The starting design is an antibody Fv that sits against the strands of its target, a DUF861 domain-containing protein from Alphaproteobacteria, mainly through heavy-chain loops. All structures and effects described here come from computation, with no experimental measurement.

The target sequence is: MTETRLDYERDGTTYVGEWAADVGAWRVHYDEWEFCHVLEGVCELTPDGGAPQRYTAGDSFVIEPGFSGVWRVVEPMRKRFVVRIG

The starting design is: VH: EVQLVESGAEVKKPGASVKVSCKASGYTSTERTIHWVRQAPGQRLEWMGWIYLLFNYAKYSQKFQDRVTITRDTSASTAYMELSSLRSEDTAIYYCARGSDDNNYPFFSIEGMPFAYWGQGTLVTVSS VL: QSALTQPASVSGSPGQSITISCTGTSSDMGEDNFISWFQQHPGKAPKLMLYDVSKRASGVSSRFSGSKSGNTASLTISGLQAEDEADYYCSSVNIRRIIVFGGGTKLTVL

Folding the sequences together gives this model.
Amino acid sequence: MTETRLDYERDGTTYVGEWAADVGAWRVHYDEWEFCHVLEGVCELTPDGGAPQRYTAGDSFVIEPGFSGVWRVVEPMRKRFVVRIG
Amino acid sequence: EVQLVESGAEVKKPGASVKVSCKASGYTSTERTIHWVRQAPGQRLEWMGWIYLLFNYAKYSQKFQDRVTITRDTSASTAYMELSSLRSEDTAIYYCARGSDDNNYPFFSIEGMPFAYWGQGTLVTVSS
Amino acid sequence: QSALTQPASVSGSPGQSITISCTGTSSDMGEDNFISWFQQHPGKAPKLMLYDVSKRASGVSSRFSGSKSGNTASLTISGLQAEDEADYYCSSVNIRRIIVFGGGTKLTVL
Repeated sequence: MTETRLDYERDGTTYVGEWAADVGAWRVHYDEWEFCHVLEGVCELTPDGGAPQRYTAGDSFVIEPGFSGVWRVVEPMRKRFVVRIG
Repeated sequence: EVQLVESGAEVKKPGASVKVSCKASGYTSTERTIHWVRQAPGQRLEWMGWIYLLFNYAKYSQKFQDRVTITRDTSASTAYMELSSLRSEDTAIYYCARGSDDNNYPFFSIEGMPFAYWGQGTLVTVSS
Repeated sequence: QSALTQPASVSGSPGQSITISCTGTSSDMGEDNFISWFQQHPGKAPKLMLYDVSKRASGVSSRFSGSKSGNTASLTISGLQAEDEADYYCSSVNIRRIIVFGGGTKLTVL
């Protein structure tokens, strides 16, 4: 189960909000750009061919266009995000 | 219960455009994708594109990208597919489809149930 | 034209098991591709049967199963019944979230 709250949108290209999710793991690929700030919980991003990168409350990270890998929610989490399309 | 209701059948001349609507009823969320798929009489299914309703962000099949535009209204209850420069081979049933409520994790996942619910189909006939 | 290859037709008798194949390139059917299967009766919209290779959609009989090996996905229907007579389509999603359908397979129950 996930929840998303969109707080701000500009020019159809920049979106700011919060996202929360229960435990799970998913294959992802980004043509998009995303900034994440973890508010609660634990996630791991594992790039293809790389080691898991673990993030917990207070951590921030950027997912650059071209990222391929696994998004894993290790403990139910909440993040603030900025997504850029285009 | 989620239902997708499409706009009515259309008859168009070559060179015109058509805009088909797809309205979700029952339960709606801006977090879902809507896909557009067409099927000419007796032919296979063709994927045309999809829209990520939350971000008003669409992707298109390479075949259709120069002629198709997929949009949604600001309430995100209705998606639209517009196909321009119509030809006789565009005569087909146009379906919208969406994923289940569980298909929304995380934003750019390639996994999920993308075609759980289908509209009834909209016949578009292109004749001179 | 479809990017995924399915046999044009398959037939079986009631009670038998049948398998429908779906083959593509590694860019369409490789390790990063997830596969769905659809059943379509004449005059009806398609119905999702399987997703993510092998997961059954809600309400779909356990007689339907799916697998993928290399660049080939398979739909297996066990205990074949008359109502299984339909067209079956596979689809793949690639890492850029682009969808490709197969050409479809007509299943005849004899």

Numbering is sequential along each chain. CDR-H3 lays heavy-chain P106, F107 and F108 across a largely nonpolar surface that includes target W19, W26, Y30 and V83. In CDR-H2, heavy-chain F55 meets target Y15, while heavy-chain Y57 and K59 reach the target's acidic E32 and D31, respectively. The light chain adds contacts between target R27 and E32.

The first step is light-chain R97L, replacing a CDR-L3 arginine that forms a salt bridge with target E32 and a hydrogen bond to the backbone of target H29. The variant is predicted to bind better and becomes the running best. Leucine rests against target R27, V28 and H29, and heavy-chain K59 takes over the pairing with target E32. Nonpolar contact gained without leaving that acid unpaired may outweigh the CDR-H3 hydrogen bonds lost at target R27.

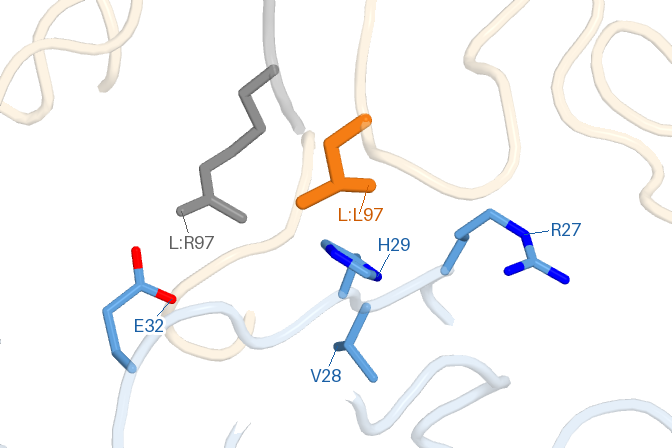
Light-chain R97L is shown with the old side chain gray, the new one orange and target R27, V28, H29 and E32 blue. Dashes in these pictures mark polar contacts in a single prediction; the description keeps to bonds found in a majority of the models.

The second step combines heavy-chain E31Q, F55V, Y57I and N103Y. The old residues touch, in order, target T4; Y15 and I85; E32 and I85; and D22, V23 and W26. The calculation strongly disfavors the combination. Valine lacks the backbone hydrogen bond to target Y15, isoleucine cannot hydrogen-bond to target E32, and the new tyrosine finds no stable partner. Any of these losses could contribute.

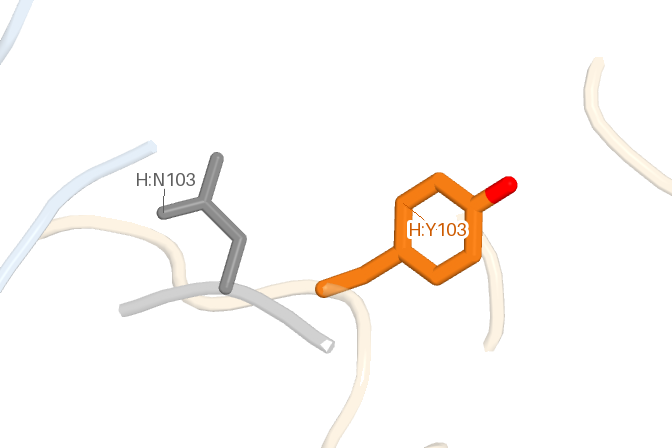
Heavy-chain N103Y is shown with the old binder laid onto the new pose and no target residue close enough to draw.

The third step, heavy-chain Y57K, replaces a tyrosine that hydrogen-bonds to target E32 and leans on target I85. Predicted binding is about the same, so the running best stands. Lysine forms a salt bridge with target E32 as heavy-chain K59 loses its own, which suggests an even trade.

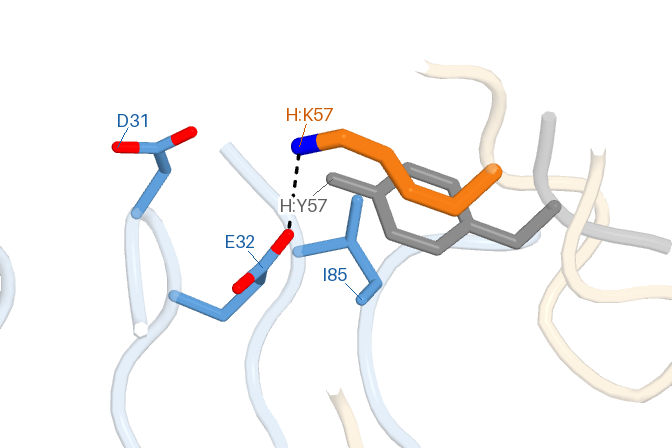
Heavy-chain Y57K is shown with target D31, E32 and I85.

The fourth step joins heavy-chain Y57K to heavy-chain T33L, F107Y and I110V. The threonine, in CDR-H1, has no lasting contact; the phenylalanine lies against target T4, W19, F81 and V83; and the isoleucine grazes target W26 and R27. This set comes out ahead in the prediction, and all four swaps are carried forward. The new tyrosine stays on target W19 and hydrogen-bonds to target E34 and K79. Lysine pairs with target D31 and E32, valine restores the backbone bond to target R27, and leucine makes no steady contact. A hydroxyl that reaches charged groups beside a nonpolar surface plausibly helps, but no swap can be credited alone.

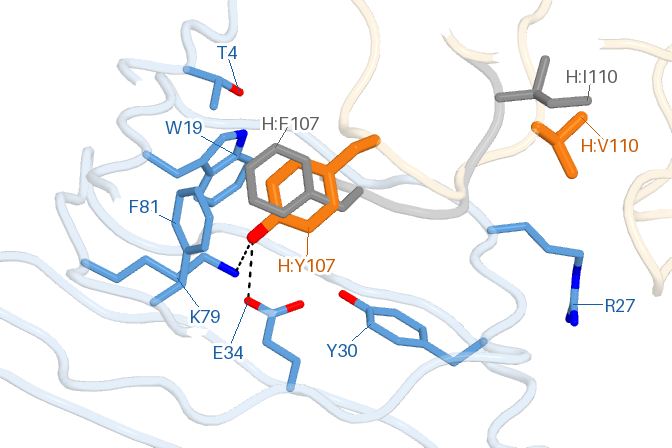
Heavy-chain F107Y and I110V are shown with target residues including W19, R27, E34 and K79.

In the fifth step, heavy-chain Y105V shrinks a CDR-H3 residue that only brushes target T2 and W26. The swap is expected to hurt. Valine contacts both, but heavy-chain P106 loses target T2 and heavy-chain F55 loses target L6, so the cost may arise elsewhere in the interface.

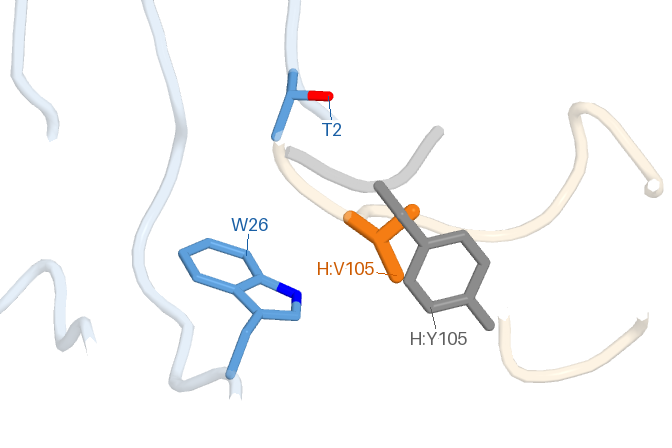
Heavy-chain Y105V is shown with target T2 and W26.

The sixth step, heavy-chain K57R, replaces the lysine that bridges target D31 and E32. The variant is predicted to bind worse. Arginine keeps target E32 and I85 and reaches the backbone of target H29, but gives up target D31. Since the charge is unchanged, side-chain shape probably matters here too.

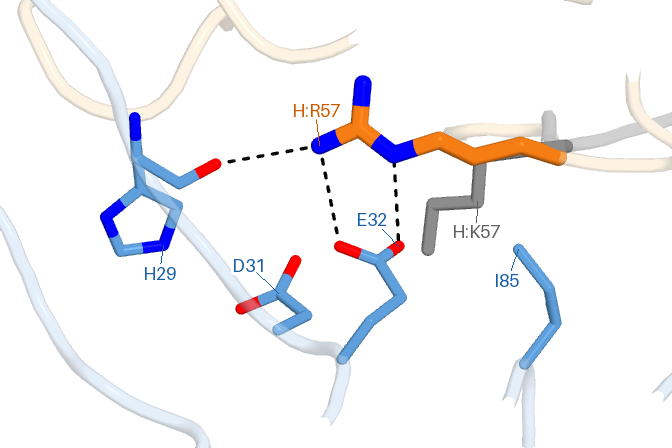
Heavy-chain K57R is shown with target H29, D31, E32 and I85.

The seventh step makes heavy-chain K59R, N104I and F108W with light-chain R96D. The old residues contact, in order, target D31; T2; H29, Y30, E32 and V83; and H29. The design falls far behind in the prediction. Tryptophan lies toward target W19 and W71 without the backbone hydrogen bond to target H29, and heavy-chain Y107 loses its bond to target K79. The larger ring may displace the loop, although the other swaps, including an acid placed near the target's acidic patch, could share the blame.

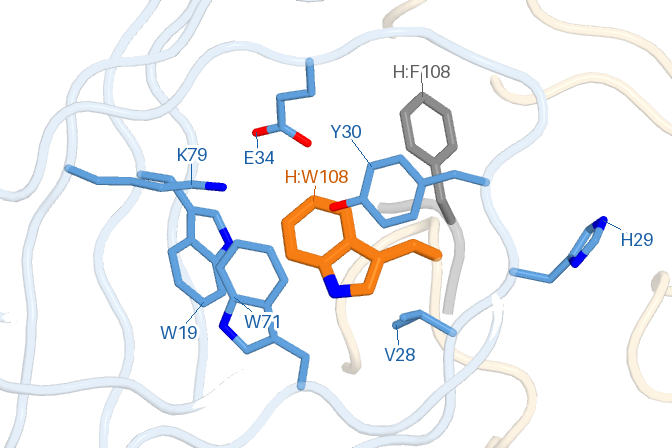
Heavy-chain F108W is shown with target residues including W19, H29, Y30 and W71.

The eighth step introduces heavy-chain F55E, N56Q, P106A and S109I. The phenylalanine sits against target L6, Y15 and F81 and the proline against target T2, W19 and W26, while the other two make only glancing contact. The calculation heavily disfavors this variant, and it cannot be placed reliably on the target. Removing nonpolar contact from two loops at once is a likely cause.

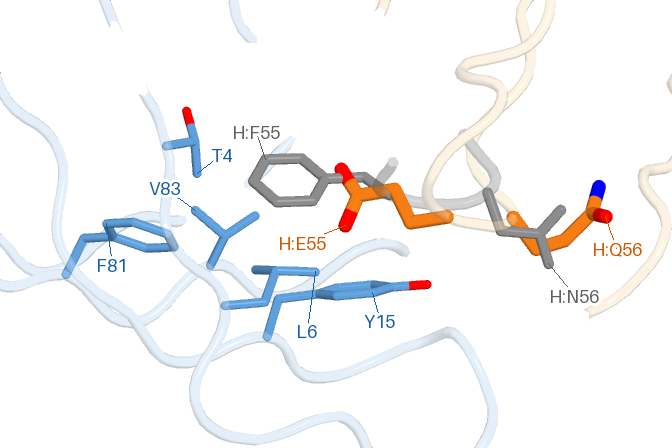
Heavy-chain F55E and N56Q are laid onto the earlier design's pose beside target T4, L6, Y15, F81 and V83.

The ninth step, heavy-chain F55N, changes only that phenylalanine, whose backbone also hydrogen-bonds to target Y15. The design is predicted to bind far worse, again with no dependable placement. A small polar amide presumably cannot cover the nonpolar patch on which the ring rests.

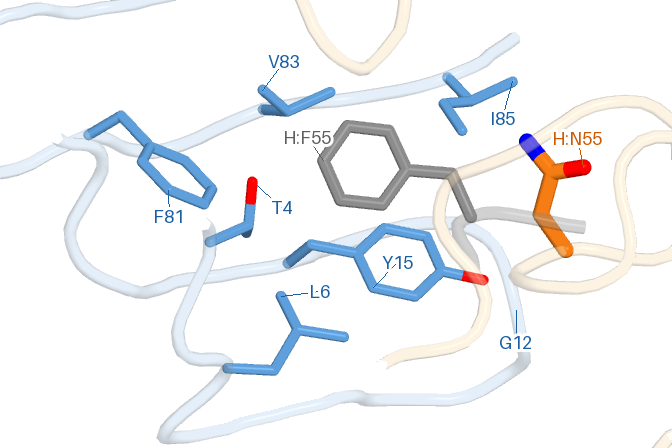
Heavy-chain F55N is shown with target residues including L6, Y15, F81 and V83.

The tenth step pairs heavy-chain Y107R and F108Y with light-chain R96L and L97Q. The old aromatics engage target residues including W19, Y30, E34 and K79, and both light-chain residues lie by target H29. Together the swaps are expected to hurt greatly. The new arginine forms a salt bridge with target E34, but the new tyrosine only skims the surface, and the loop's backbone bonds to target R27 and H29 disappear. The charge pair seems a poor return for a well-seated CDR-H3.

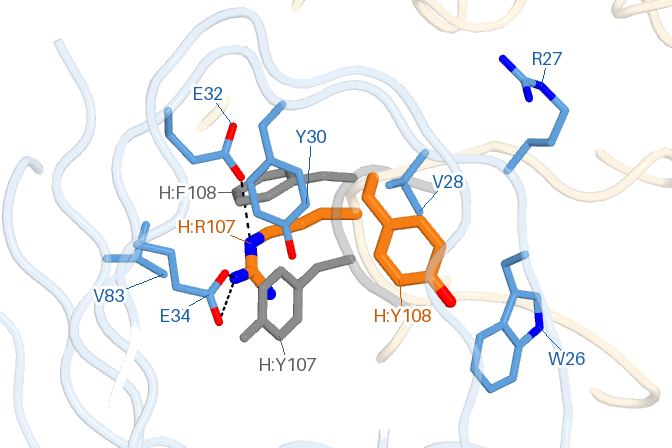
Heavy-chain Y107R and F108Y are shown with target residues including R27, Y30, E32 and E34.

The eleventh step combines heavy-chain N104Y, Y107R and V110D with light-chain L97N. The old heavy-chain residues hydrogen-bond, in order, to target T2; E34 and K79; and R27, while the leucine grazes target H29. In the prediction, the result comes out far behind. Arginine pairs with target E34 but sits near the like charge of target K79, and aspartate loses hold of target R27. Repulsion and lost backbone pairing may both contribute.

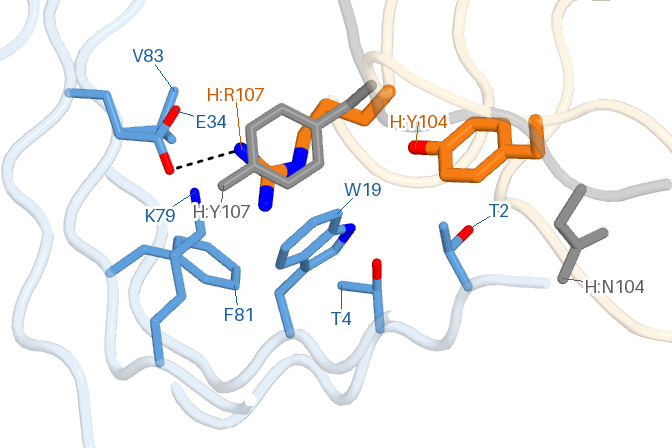
Heavy-chain Y107R and N104Y are shown with target residues including T2, W19, E34 and K79.

The twelfth step, heavy-chain Y52L, alters a CDR-H2 residue with no persistent target contact. It is favored by the calculation and joins the running best. Leucine has no such contact either, but heavy-chain F55 gains target V83 and I85, and heavy-chain E31 gains a hydrogen bond to target W19, while some contacts at target T2 and T4 lapse. The effect is probably indirect, with the smaller residue letting neighboring loops settle differently.

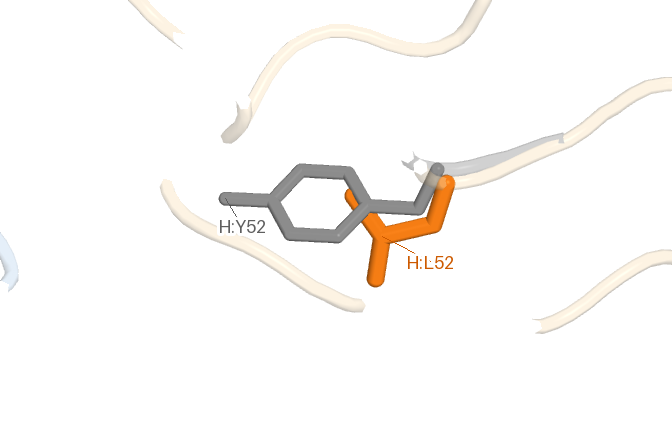
Heavy-chain Y52L is shown with no target residue close enough to draw.

The thirteenth step, heavy-chain K57Y, puts the original tyrosine back in place of a lysine that pairs with target E32 and touches target I85. The variant is predicted to bind much worse. Tyrosine keeps both neighbors but offers a hydrogen bond instead of a salt bridge. The two residues are about level in the third step, so context matters: the charge may count for more now that heavy-chain K59 no longer pairs with target E32.

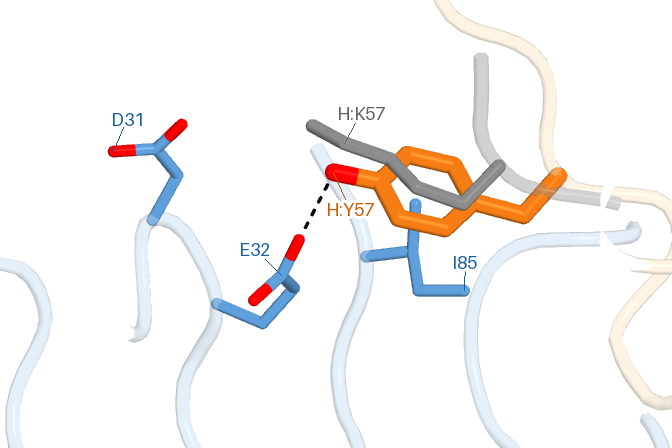
Heavy-chain K57Y is shown with target D31, E32 and I85.

The fourteenth step makes heavy-chain N56I, K57E, N104Y and F108K, at positions lying by target Y15, E32, M1 and Y30, respectively. The set is strongly disfavored by the calculation, which finds no trustworthy binding arrangement. An acid facing target E32 and a charge replacing a well-packed ring are both plausible causes.

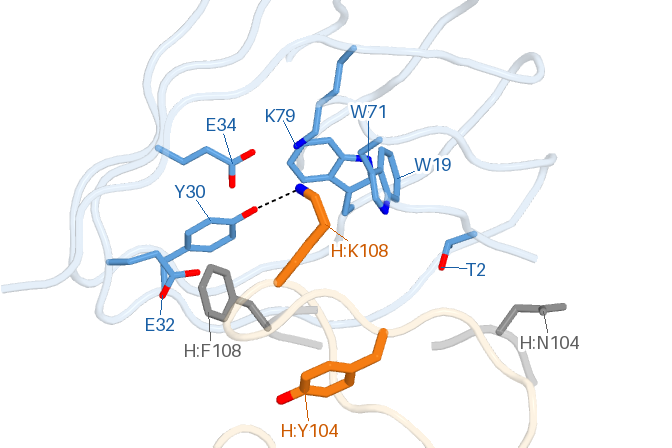
Heavy-chain F108K and N104Y are shown with target residues including T2, W19, Y30 and E32.

In the fifteenth step, heavy-chain F55M replaces the ring now lying against target Y15, F81, V83 and I85. The swap is expected to hurt severely. Methionine retains all these neighbors and the backbone hydrogen bond, so the contacts do not explain the result. A rigid, flat ring may simply fit better than a flexible chain.

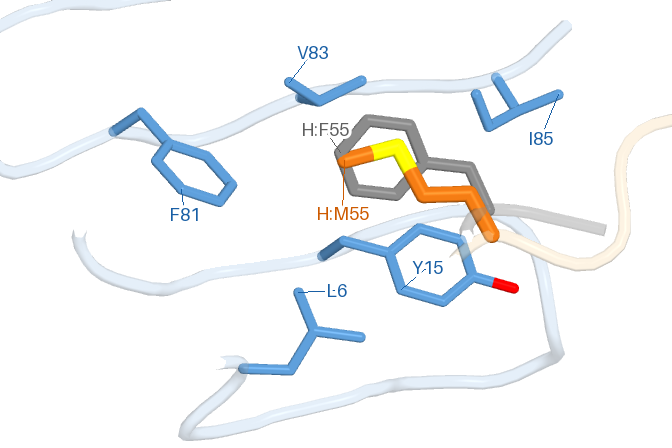
Heavy-chain F55M is shown with target L6, Y15, F81, V83 and I85.

The sixteenth step, light-chain D32Y, replaces a CDR-L1 aspartate that forms a salt bridge with target R27. It comes out behind in the prediction. Tyrosine still lies against the arginine but cannot balance its charge, the likely source of the loss.

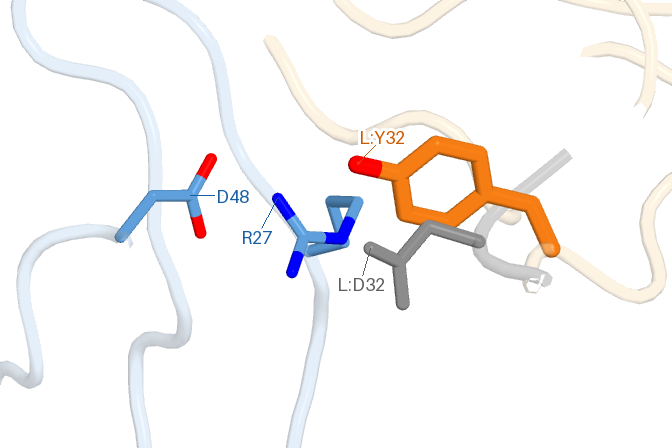
Light-chain D32Y is shown with target R27 and D48.

The overall best is the design from the twelfth step, carrying light-chain R97L and heavy-chain T33L, Y52L, Y57K, F107Y and I110V. It is predicted to bind far better than the start, through a confidently modeled interface.

Its sequence is: VH: EVQLVESGAEVKKPGASVKVSCKASGYTSTERLIHWVRQAPGQRLEWMGWILLLFNKAKYSQKFQDRVTITRDTSASTAYMELSSLRSEDTAIYYCARGSDDNNYPYFSVEGMPFAYWGQGTLVTVSS VL: QSALTQPASVSGSPGQSITISCTGTSSDMGEDNFISWFQQHPGKAPKLMLYDVSKRASGVSSRFSGSKSGNTASLTISGLQAEDEADYYCSSVNIRLIIVFGGGTKLTVL

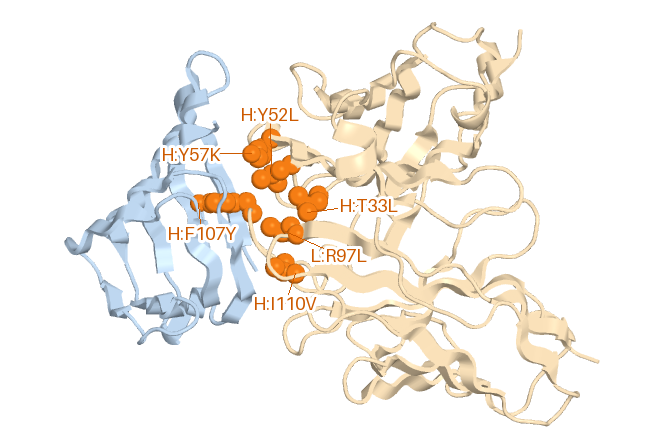
The final complex is shown with the target pale blue, the binder pale orange and side chains that differ from the start as orange spheres.

Against this target, the predictions favor aromatic anchors flanked by complementary charges. The clearest preferences are phenylalanine at heavy-chain 55, on the patch around target Y15, and, in the final context, lysine at heavy-chain 57, beside target E32. Single swaps also support light-chain D32 opposite target R27, light-chain L97 by target H29, heavy-chain Y105 by target W26 and, indirectly, heavy-chain L52. Combined swaps suggest keeping heavy-chain P106 on the target's tryptophans, heavy-chain Y107 bonded to target E34 and K79, and heavy-chain F108 and V110 paired with the backbone of target H29 and R27. The predictions argue against polar or flexible replacements at heavy-chain 55 and arginine or tyrosine at heavy-chain 57. With less certainty, they also disfavor acids near target D31 and E32, and charged or bulkier residues at heavy-chain 107, 108 and 110.